Antibody Fv designs against a bacterial IraD/Gp25-like domain-containing protein

The surface covered by the binder lies in the N-terminal half of this IraD/Gp25-like protein, where helices and loops place acidic, basic and hydrophobic side chains close together. The binder is an antibody Fv with heavy (HC) and light (LC) variable domains. All structures and binding effects here are computed, and none is measured.

Target sequence: MVRQEQDVEEAIKIILLTRKGERPMRPEFGSDLHRLVFDPNDATSAGMAKRFVMEALARWEPRIEVTDVEAWADVADPGRLILSIHYQFLSTNSIRNLVFPYYVIPGEE

Starting Fv: VH: QVQLKQSGPGLVQPSQSLSITCTVSGFSLTDYGVHWVRQSPGKGLEWLGVIDDEGNTLYNTPFTSRLSINKDNSKSQVFFKMNSLQSNDTAIYYCARAFDKNSDAFDYWGQGTLVTVSA VL: DILLTQSPVILSVSPGERVSFSCRASQSINFLLHWYQQRTNGSPRLLIKYTEFRADGIPSRFSGSGSGTDFTLSINSVESEDIADYYCQQESGYPLTFGAGTKLELK

The two are predicted to dock like this:
Amino acid sequence: MVRQEQDVEEAIKIILLTRKGERPMRPEFGSDLHRLVFDPNDATSAGMAKRFVMEALARWEPRIEVTDVEAWADVADPGRLILSIHYQFLSTNSIRNLVFPYYVIPGEE
Amino acid sequence: QVQLKQSGPGLVQPSQSLSITCTVSGFSLTDYGVHWVRQSPGKGLEWLGVIDDEGNTLYNTPFTSRLSINKDNSKSQVFFKMNSLQSNDTAIYYCARAFDKNSDAFDYWGQGTLVTVSA
Amino acid sequence: DILLTQSPVILSVSPGERVSFSCRASQSINFLLHWYQQRTNGSPRLLIKYTEFRADGIPSRFSGSGSGTDFTLSINSVESEDIADYYCQQESGYPLTFGAGTKLELK
């Protein structure tokens, strides 16, 4: 049971961090989060992040149902968005929250 | 318990075909993709191709004309065939399992098949 | 094709030391990089997937970091069983590619 929960958390991160189109054999796999135009004071950016997360996880992580997503800018790190994802395991009805950083603009190349 | 066991010939004559069978256990080929990678002193580790959980294949461009990957899900076997071998095809050939159907990280590997193509 | 450049070619260290392996990609691969260990006469063994996630059964002394083009594998206290070749591999684009490897040896 603990192992299944760890696998789901890893899968959520992989799905959200993968850009759609990166996988030629699975071009729809991933999320649109990379398309965000980061603005820490823009409520539209937070709403788009919520939509992109919910769409990606609904399609690619069938073991859960996402119940809420919050997003806010990390004031101390301007390239970083903090995501808070609330979800429920469909098999057990357990509720979980995953908070992790997402870098909207990858580090300068 | 996950295992990939390889069988096939070790010594091959120039212009001949290479066939390797990868027999898997501990997982279903309907749930995982299987990749082929070879390792040689000249080119190191080189990805050759994949057959995914649905049976779709993708080959590295230099090999598209001479490589064929097939599988039999009910026998848990993946079949690798490469035609027109030359001396620079001498390598250890591996089959490897992708971590899951949406990943290309290889969490389990076969033992390898040393293929020597005589000059 | 995406080129992965590993450095150095050889790392020589004493037991218990911290070591770091570098992998640099010719273009951004986001976080889509994996690390493998290969002991003499063995098959590659997955250590780290997706930059930072340890594969099952990998000791906590192994860790990974990086993003974009620069990636690091670290062993915080080298043990004799860690003598091996280490390879990075990307899955950002096809064909999948590997670095040329870094050999770890003990002094």

Numbering is sequential along each chain and follows no antibody scheme. Binder residues carry HC or LC. Each design adds its swaps to the best design so far, called the reference, and is compared with it. The first reference is the starting Fv, which the model cannot place reliably on the target.

LC N30W is predicted to be unfavorable for binding. It replaces a small amide in CDR-L1 with a large aromatic ring. The binding orientation is uncertain with either, so no contact explains the decline, and the swap is dropped.

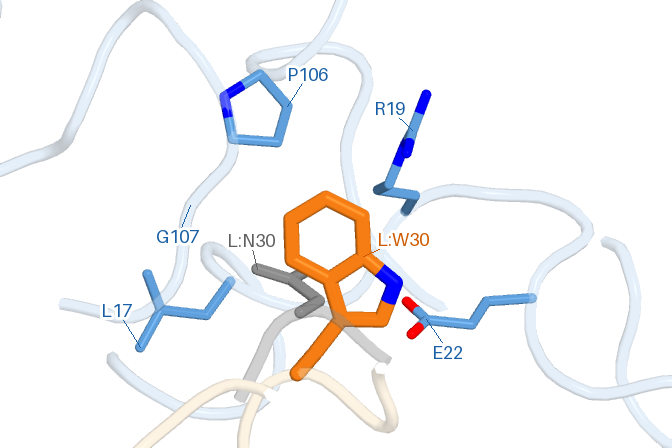
LC N30W with target L17, R19 and E22, showing the old side chain in gray, the new one in orange and target residues in blue. In every panel, a dashed line is a polar contact in that particular model; the discussion ignores those that don't recur across predictions.

The HC N102W + LC F31L variant's modelled grip on the target is looser than before. CDR-H3 gains an aromatic ring and CDR-L1 loses one. The Fv still has no dependable placement, so the cause is unclear, and the starting Fv remains the reference.

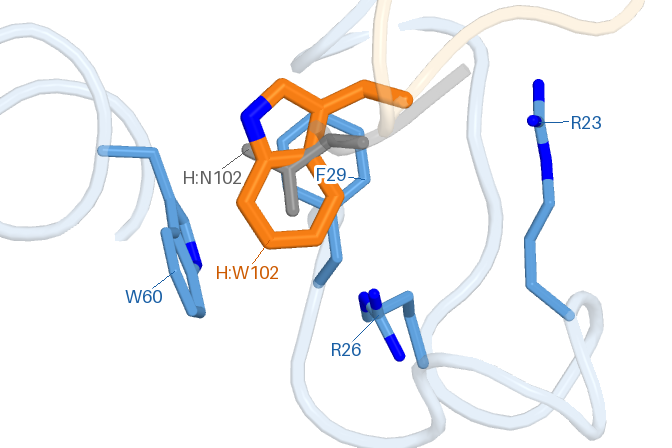
HC N102W with target R23, R26, F29 and W60.

By the model's reckoning, the LC L32K variant is a far stronger binder than the reference. With lysine replacing leucine in CDR-L1, the Fv takes up a defined position. LC K32 rests against target T18, hydrogen-bonds to it and forms a salt bridge with target E22. These polar interactions, which a leucine side chain cannot make, probably anchor the loop despite the like charge of target R23 nearby. This design becomes the reference.

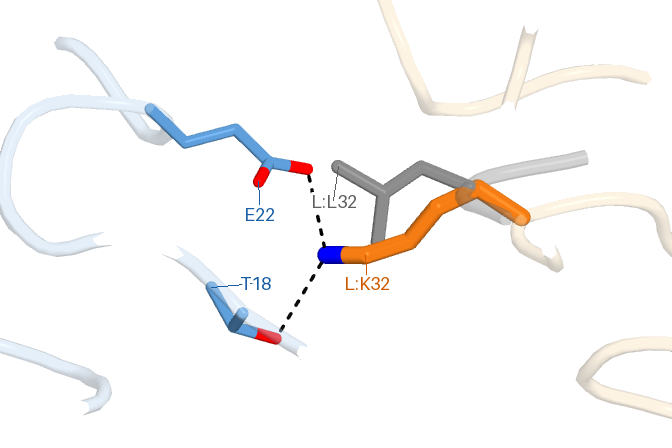
LC L32K with target T18 and E22.

HC D53E + LC S92K is about neutral for predicted binding. In CDR-H2, HC 53 pairs with target R26 as either acid. In CDR-L3, LC S92 has no lasting contact, whereas the lysine lies against target E22 and forms salt bridges with it and target E109. Meanwhile, LC K32 loses its packing against target T18, and LC F53 its contact with target K13. Gains and losses may cancel, and neither swap is kept.

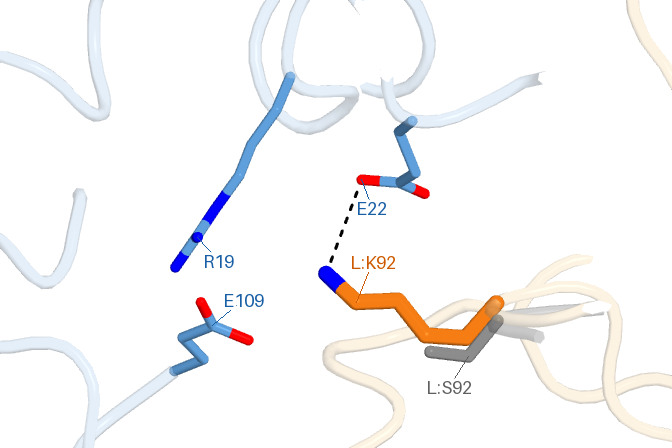
LC S92K with target R19, E22 and E109.

The LC K32Y variant's computed grip is looser than before. Tyrosine touches and hydrogen-bonds to both target T18 and E22, and it removes the like-charge pairing with target R23, but the salt bridge is gone. Since lysine outperforms both leucine and tyrosine, a positive charge facing target E22 seems to matter more than added contact surface. LC K32 stays.

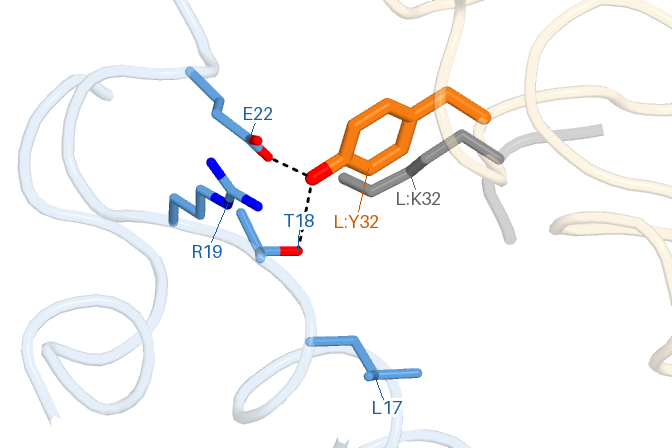
LC K32Y with target L17, T18, R19 and E22.

The model rates the HC D52F variant a weaker binder than the reference. The CDR-H2 aspartate sits against target M25 and forms a salt bridge with target R26. Phenylalanine keeps only the methionine contact, and HC V50 loses its own contact with that residue. A bulky, nonpolar ring may be a poor fit beside the arginine, and the swap is discarded.

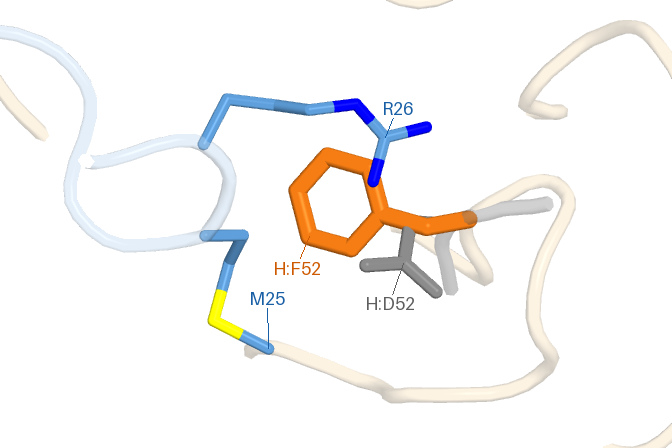
HC D52F with target M25 and R26.

HC N102T is unfavorable for binding in the model. Like asparagine, threonine at this CDR-H3 position makes a backbone hydrogen bond to target R23 and leans on target F29. The only contact lost is on the other chain, between LC F53 and target K13, so the local contacts do not explain the result. The reference is unchanged.

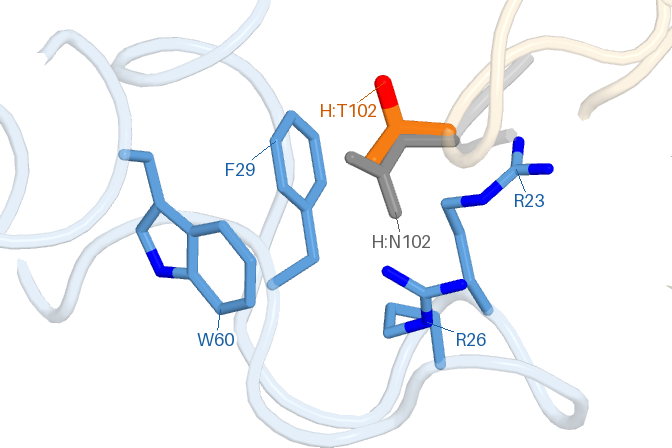
HC N102T with target R23, R26, F29 and W60.

The HC N102W + LC N30H variant is expected to hold the target more loosely than before. Tryptophan keeps the backbone hydrogen bond to target R23 and spreads from target F29 onto R26 and W60. LC 30 stays at the fringe, grazing target R19 instead of L17. The broader contact does not yield a better design, though either swap could be responsible, and both are dropped.

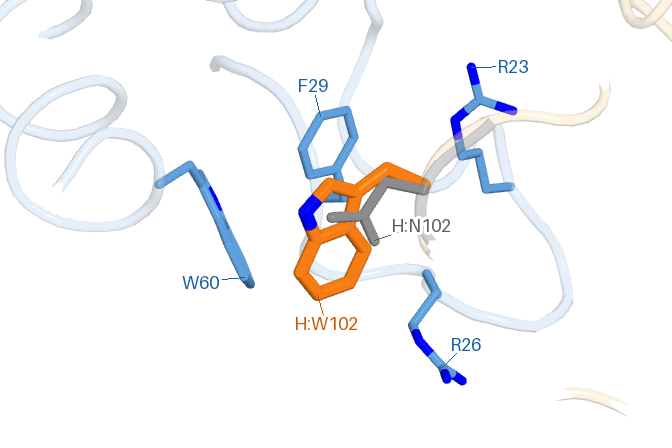
HC N102W with target R23, R26, F29 and W60.

By the model's reckoning, HC S103E + LC S92R makes a stronger binder than the reference. HC S103 in CDR-H3 only brushes target R23, while the longer glutamate lies against target I14. LC R92 reaches target E22, where serine has no lasting contact. Neither forms a salt bridge, so the gain may come from longer side chains filling out the interface, with each swap's share unknown. Both enter the reference.

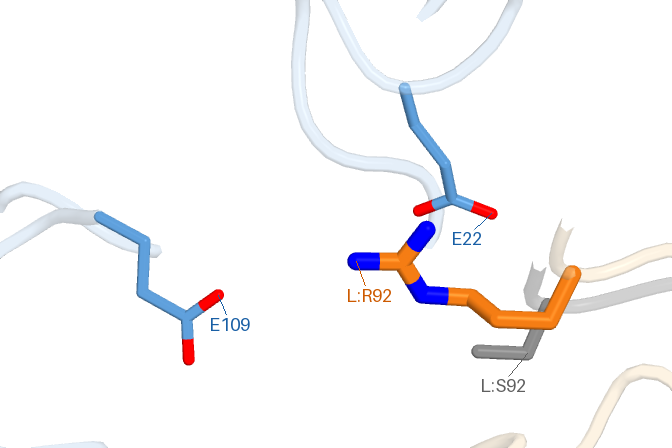
LC S92R with target E22 and E109.

LC F53L is computed to be unfavorable for binding. The CDR-L2 phenylalanine covers target E10, K13 and I14 along a helix, but leucine reaches only E10. A broad ring probably suits the nonpolar parts of these side chains better than a smaller, branched group. LC F53 is retained.

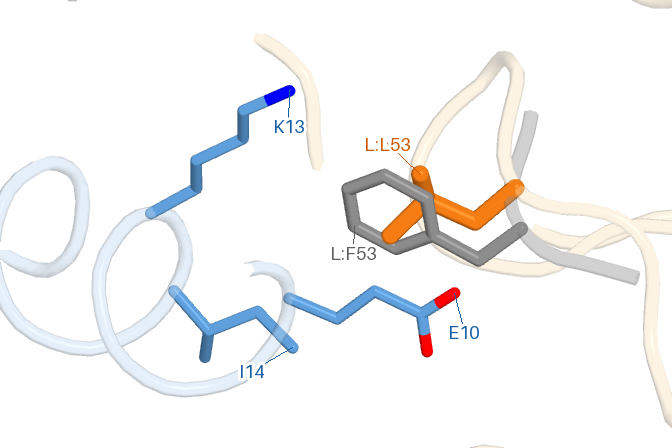
LC F53L with target E10, K13 and I14.

The LC F53Y + LC E91P variant's predicted grip is far looser than before. The model can no longer settle on a binding orientation. In the reference, LC F53 lies along the target helix and LC E91 in CDR-L3 forms a salt bridge with target R23. Proline removes that charge and restricts the backbone, a plausible cause, although the tyrosine may contribute. Neither swap is kept.

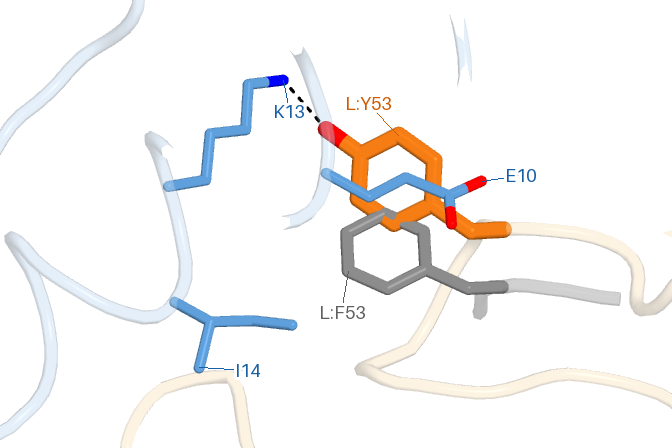
LC F53Y with target E10, K13 and I14.

In the model, the LC Y50F variant is about as good a binder as the reference. Either ring at this CDR-L2 position rests on target I14, which suggests that the ring makes the useful contact and the hydroxyl adds little. The reference keeps its tyrosine.

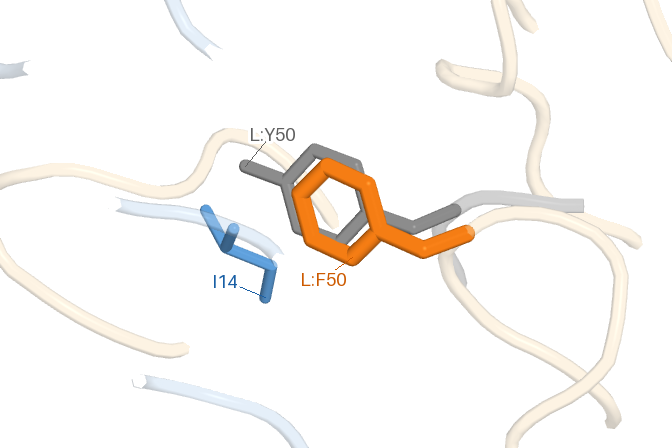
LC Y50F with target I14.

LC F31L + LC F53Y is unfavorable for predicted binding. LC F31 spans target I14 and L17, while leucine touches only L17. LC Y53 keeps target E10 and hydrogen-bonds to K13, but also leaves I14. Elsewhere, HC E54 loses its salt bridge with target R26, and HC E103 nears the like-charged target E10, although LC K32 moves clear of target R23. Uncovering the isoleucine is a likely cost, and both swaps are dropped. The Fv stays in place with LC Y53 here, which points toward the proline in the previous design's large loss.

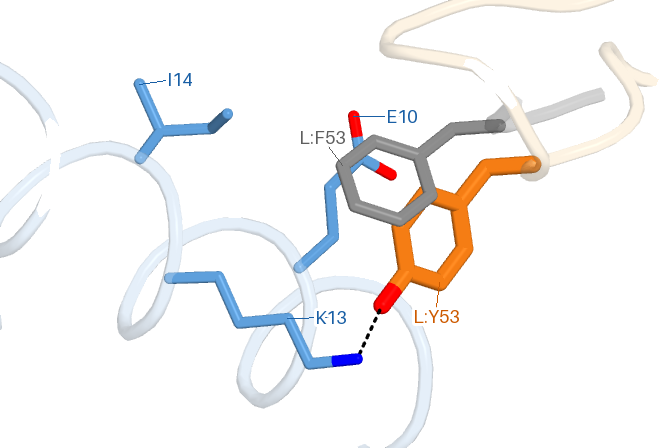
LC F53Y with target E10, K13 and I14.

The LC D56N + LC R92H variant's modelled hold is looser than before. LC 56 in CDR-L2 only skims target R3 as either residue. The shorter, mostly uncharged histidine gives up most of the arginine's contact with target E22, which may account for the decline. Target R26 also exchanges partners, gaining a salt bridge with HC D52 while losing one with HC E54 and a hydrogen bond from HC N102. LC K32 again moves away from target R23. The reference stands.

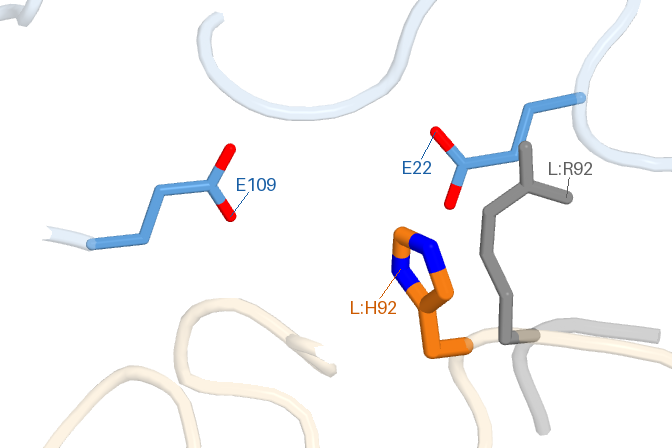
LC R92H with target E22 and E109.

The model makes the HC D52N + HC F99Y variant a stronger binder than the reference. In this reference, HC D52 touches target M25 without a salt bridge to R26, so the similarly sized asparagine gives up little and keeps that contact, although HC V50 loses its own. In CDR-H3, HC F99 has no persistent partner, whereas tyrosine hydrogen-bonds to target D7. That bond is a plausible source of the gain, but neither swap is tested alone. Both are carried forward.

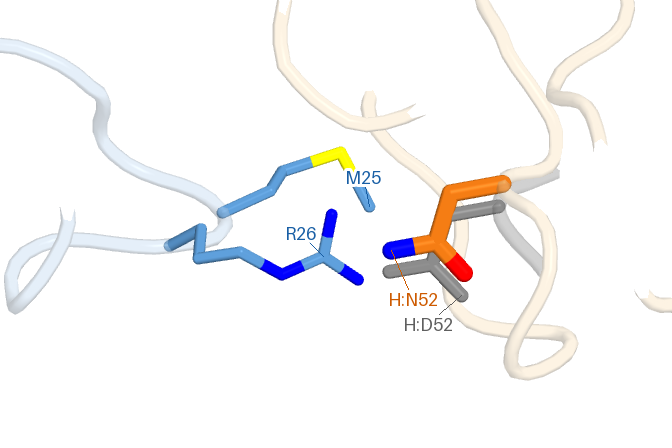
HC D52N with target M25 and R26.

HC N102I + LC F53H is predicted to be strongly unfavorable for binding. Isoleucine keeps the backbone hydrogen bond to target R23 and lies against target R23, R26 and F29, but cannot make asparagine's hydrogen bond to R26. LC 53 touches only target E10 before and after. The hydrogen bonds from HC Y99 to target D7 and from the HC K101 backbone to target R26 also disappear, and LC R92 approaches the like-charged target R19. The polar contacts of CDR-H3 appear disrupted, though the swaps cannot be separated. Both are discarded.

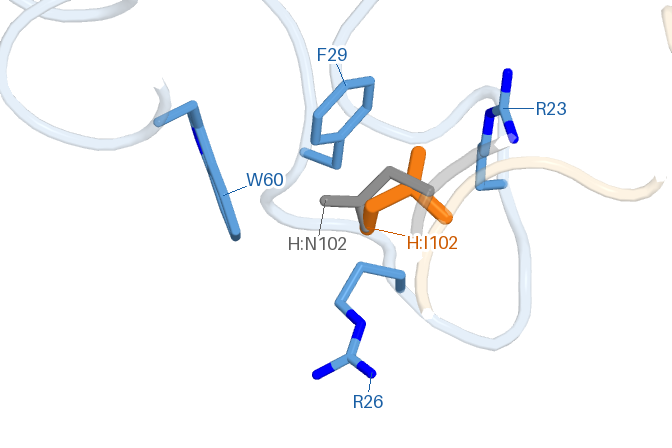
HC N102I with target R23, R26, F29 and W60.

The best design overall is HC D52N + HC F99Y + HC S103E + LC L32K + LC S92R. It has a confidently modelled interface and is predicted to bind far better than the starting Fv.

Final Fv: VH: QVQLKQSGPGLVQPSQSLSITCTVSGFSLTDYGVHWVRQSPGKGLEWLGVINDEGNTLYNTPFTSRLSINKDNSKSQVFFKMNSLQSNDTAIYYCARAYDKNEDAFDYWGQGTLVTVSA VL: DILLTQSPVILSVSPGERVSFSCRASQSINFKLHWYQQRTNGSPRLLIKYTEFRADGIPSRFSGSGSGTDFTLSINSVESEDIADYYCQQERGYPLTFGAGTKLELK

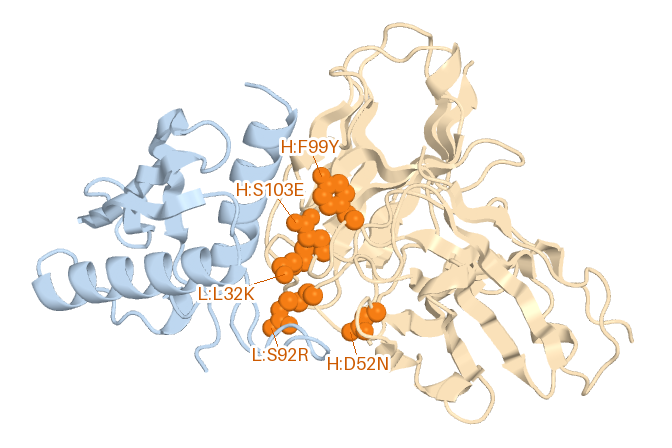
The final complex, with the target in pale blue, the binder in pale orange and side chains that differ from the start as orange spheres.

The predictions favor a binder that matches the charges on the target's loop. The clearest preference is lysine at LC 32, facing target T18 and E22, with arginine at LC 92 as a likely support. Acids meet the target's arginines: LC E91 and HC D104 pair with R23, and HC D53 and HC E54 with R26. Asparagine at HC 102 hydrogen-bonds to both arginines and touches target F29, while a small polar residue at HC 52 joins HC L58 against target M25.

On the helical side, the predictions favor aromatic rings at LC 31, LC 50 and LC 53, around target E10, I14 and L17. HC E103 adds cover over target I14, LC K49 pairs with target E10, and HC Y99 offers a hydroxyl to target D7. The changes to avoid are removing the charge at LC 32, shrinking the ring at LC 53 and putting phenylalanine at HC 52. Every design that replaces HC N102 also fares worse in the model, and proline at LC 91 is suspect, although it is only tried alongside another swap.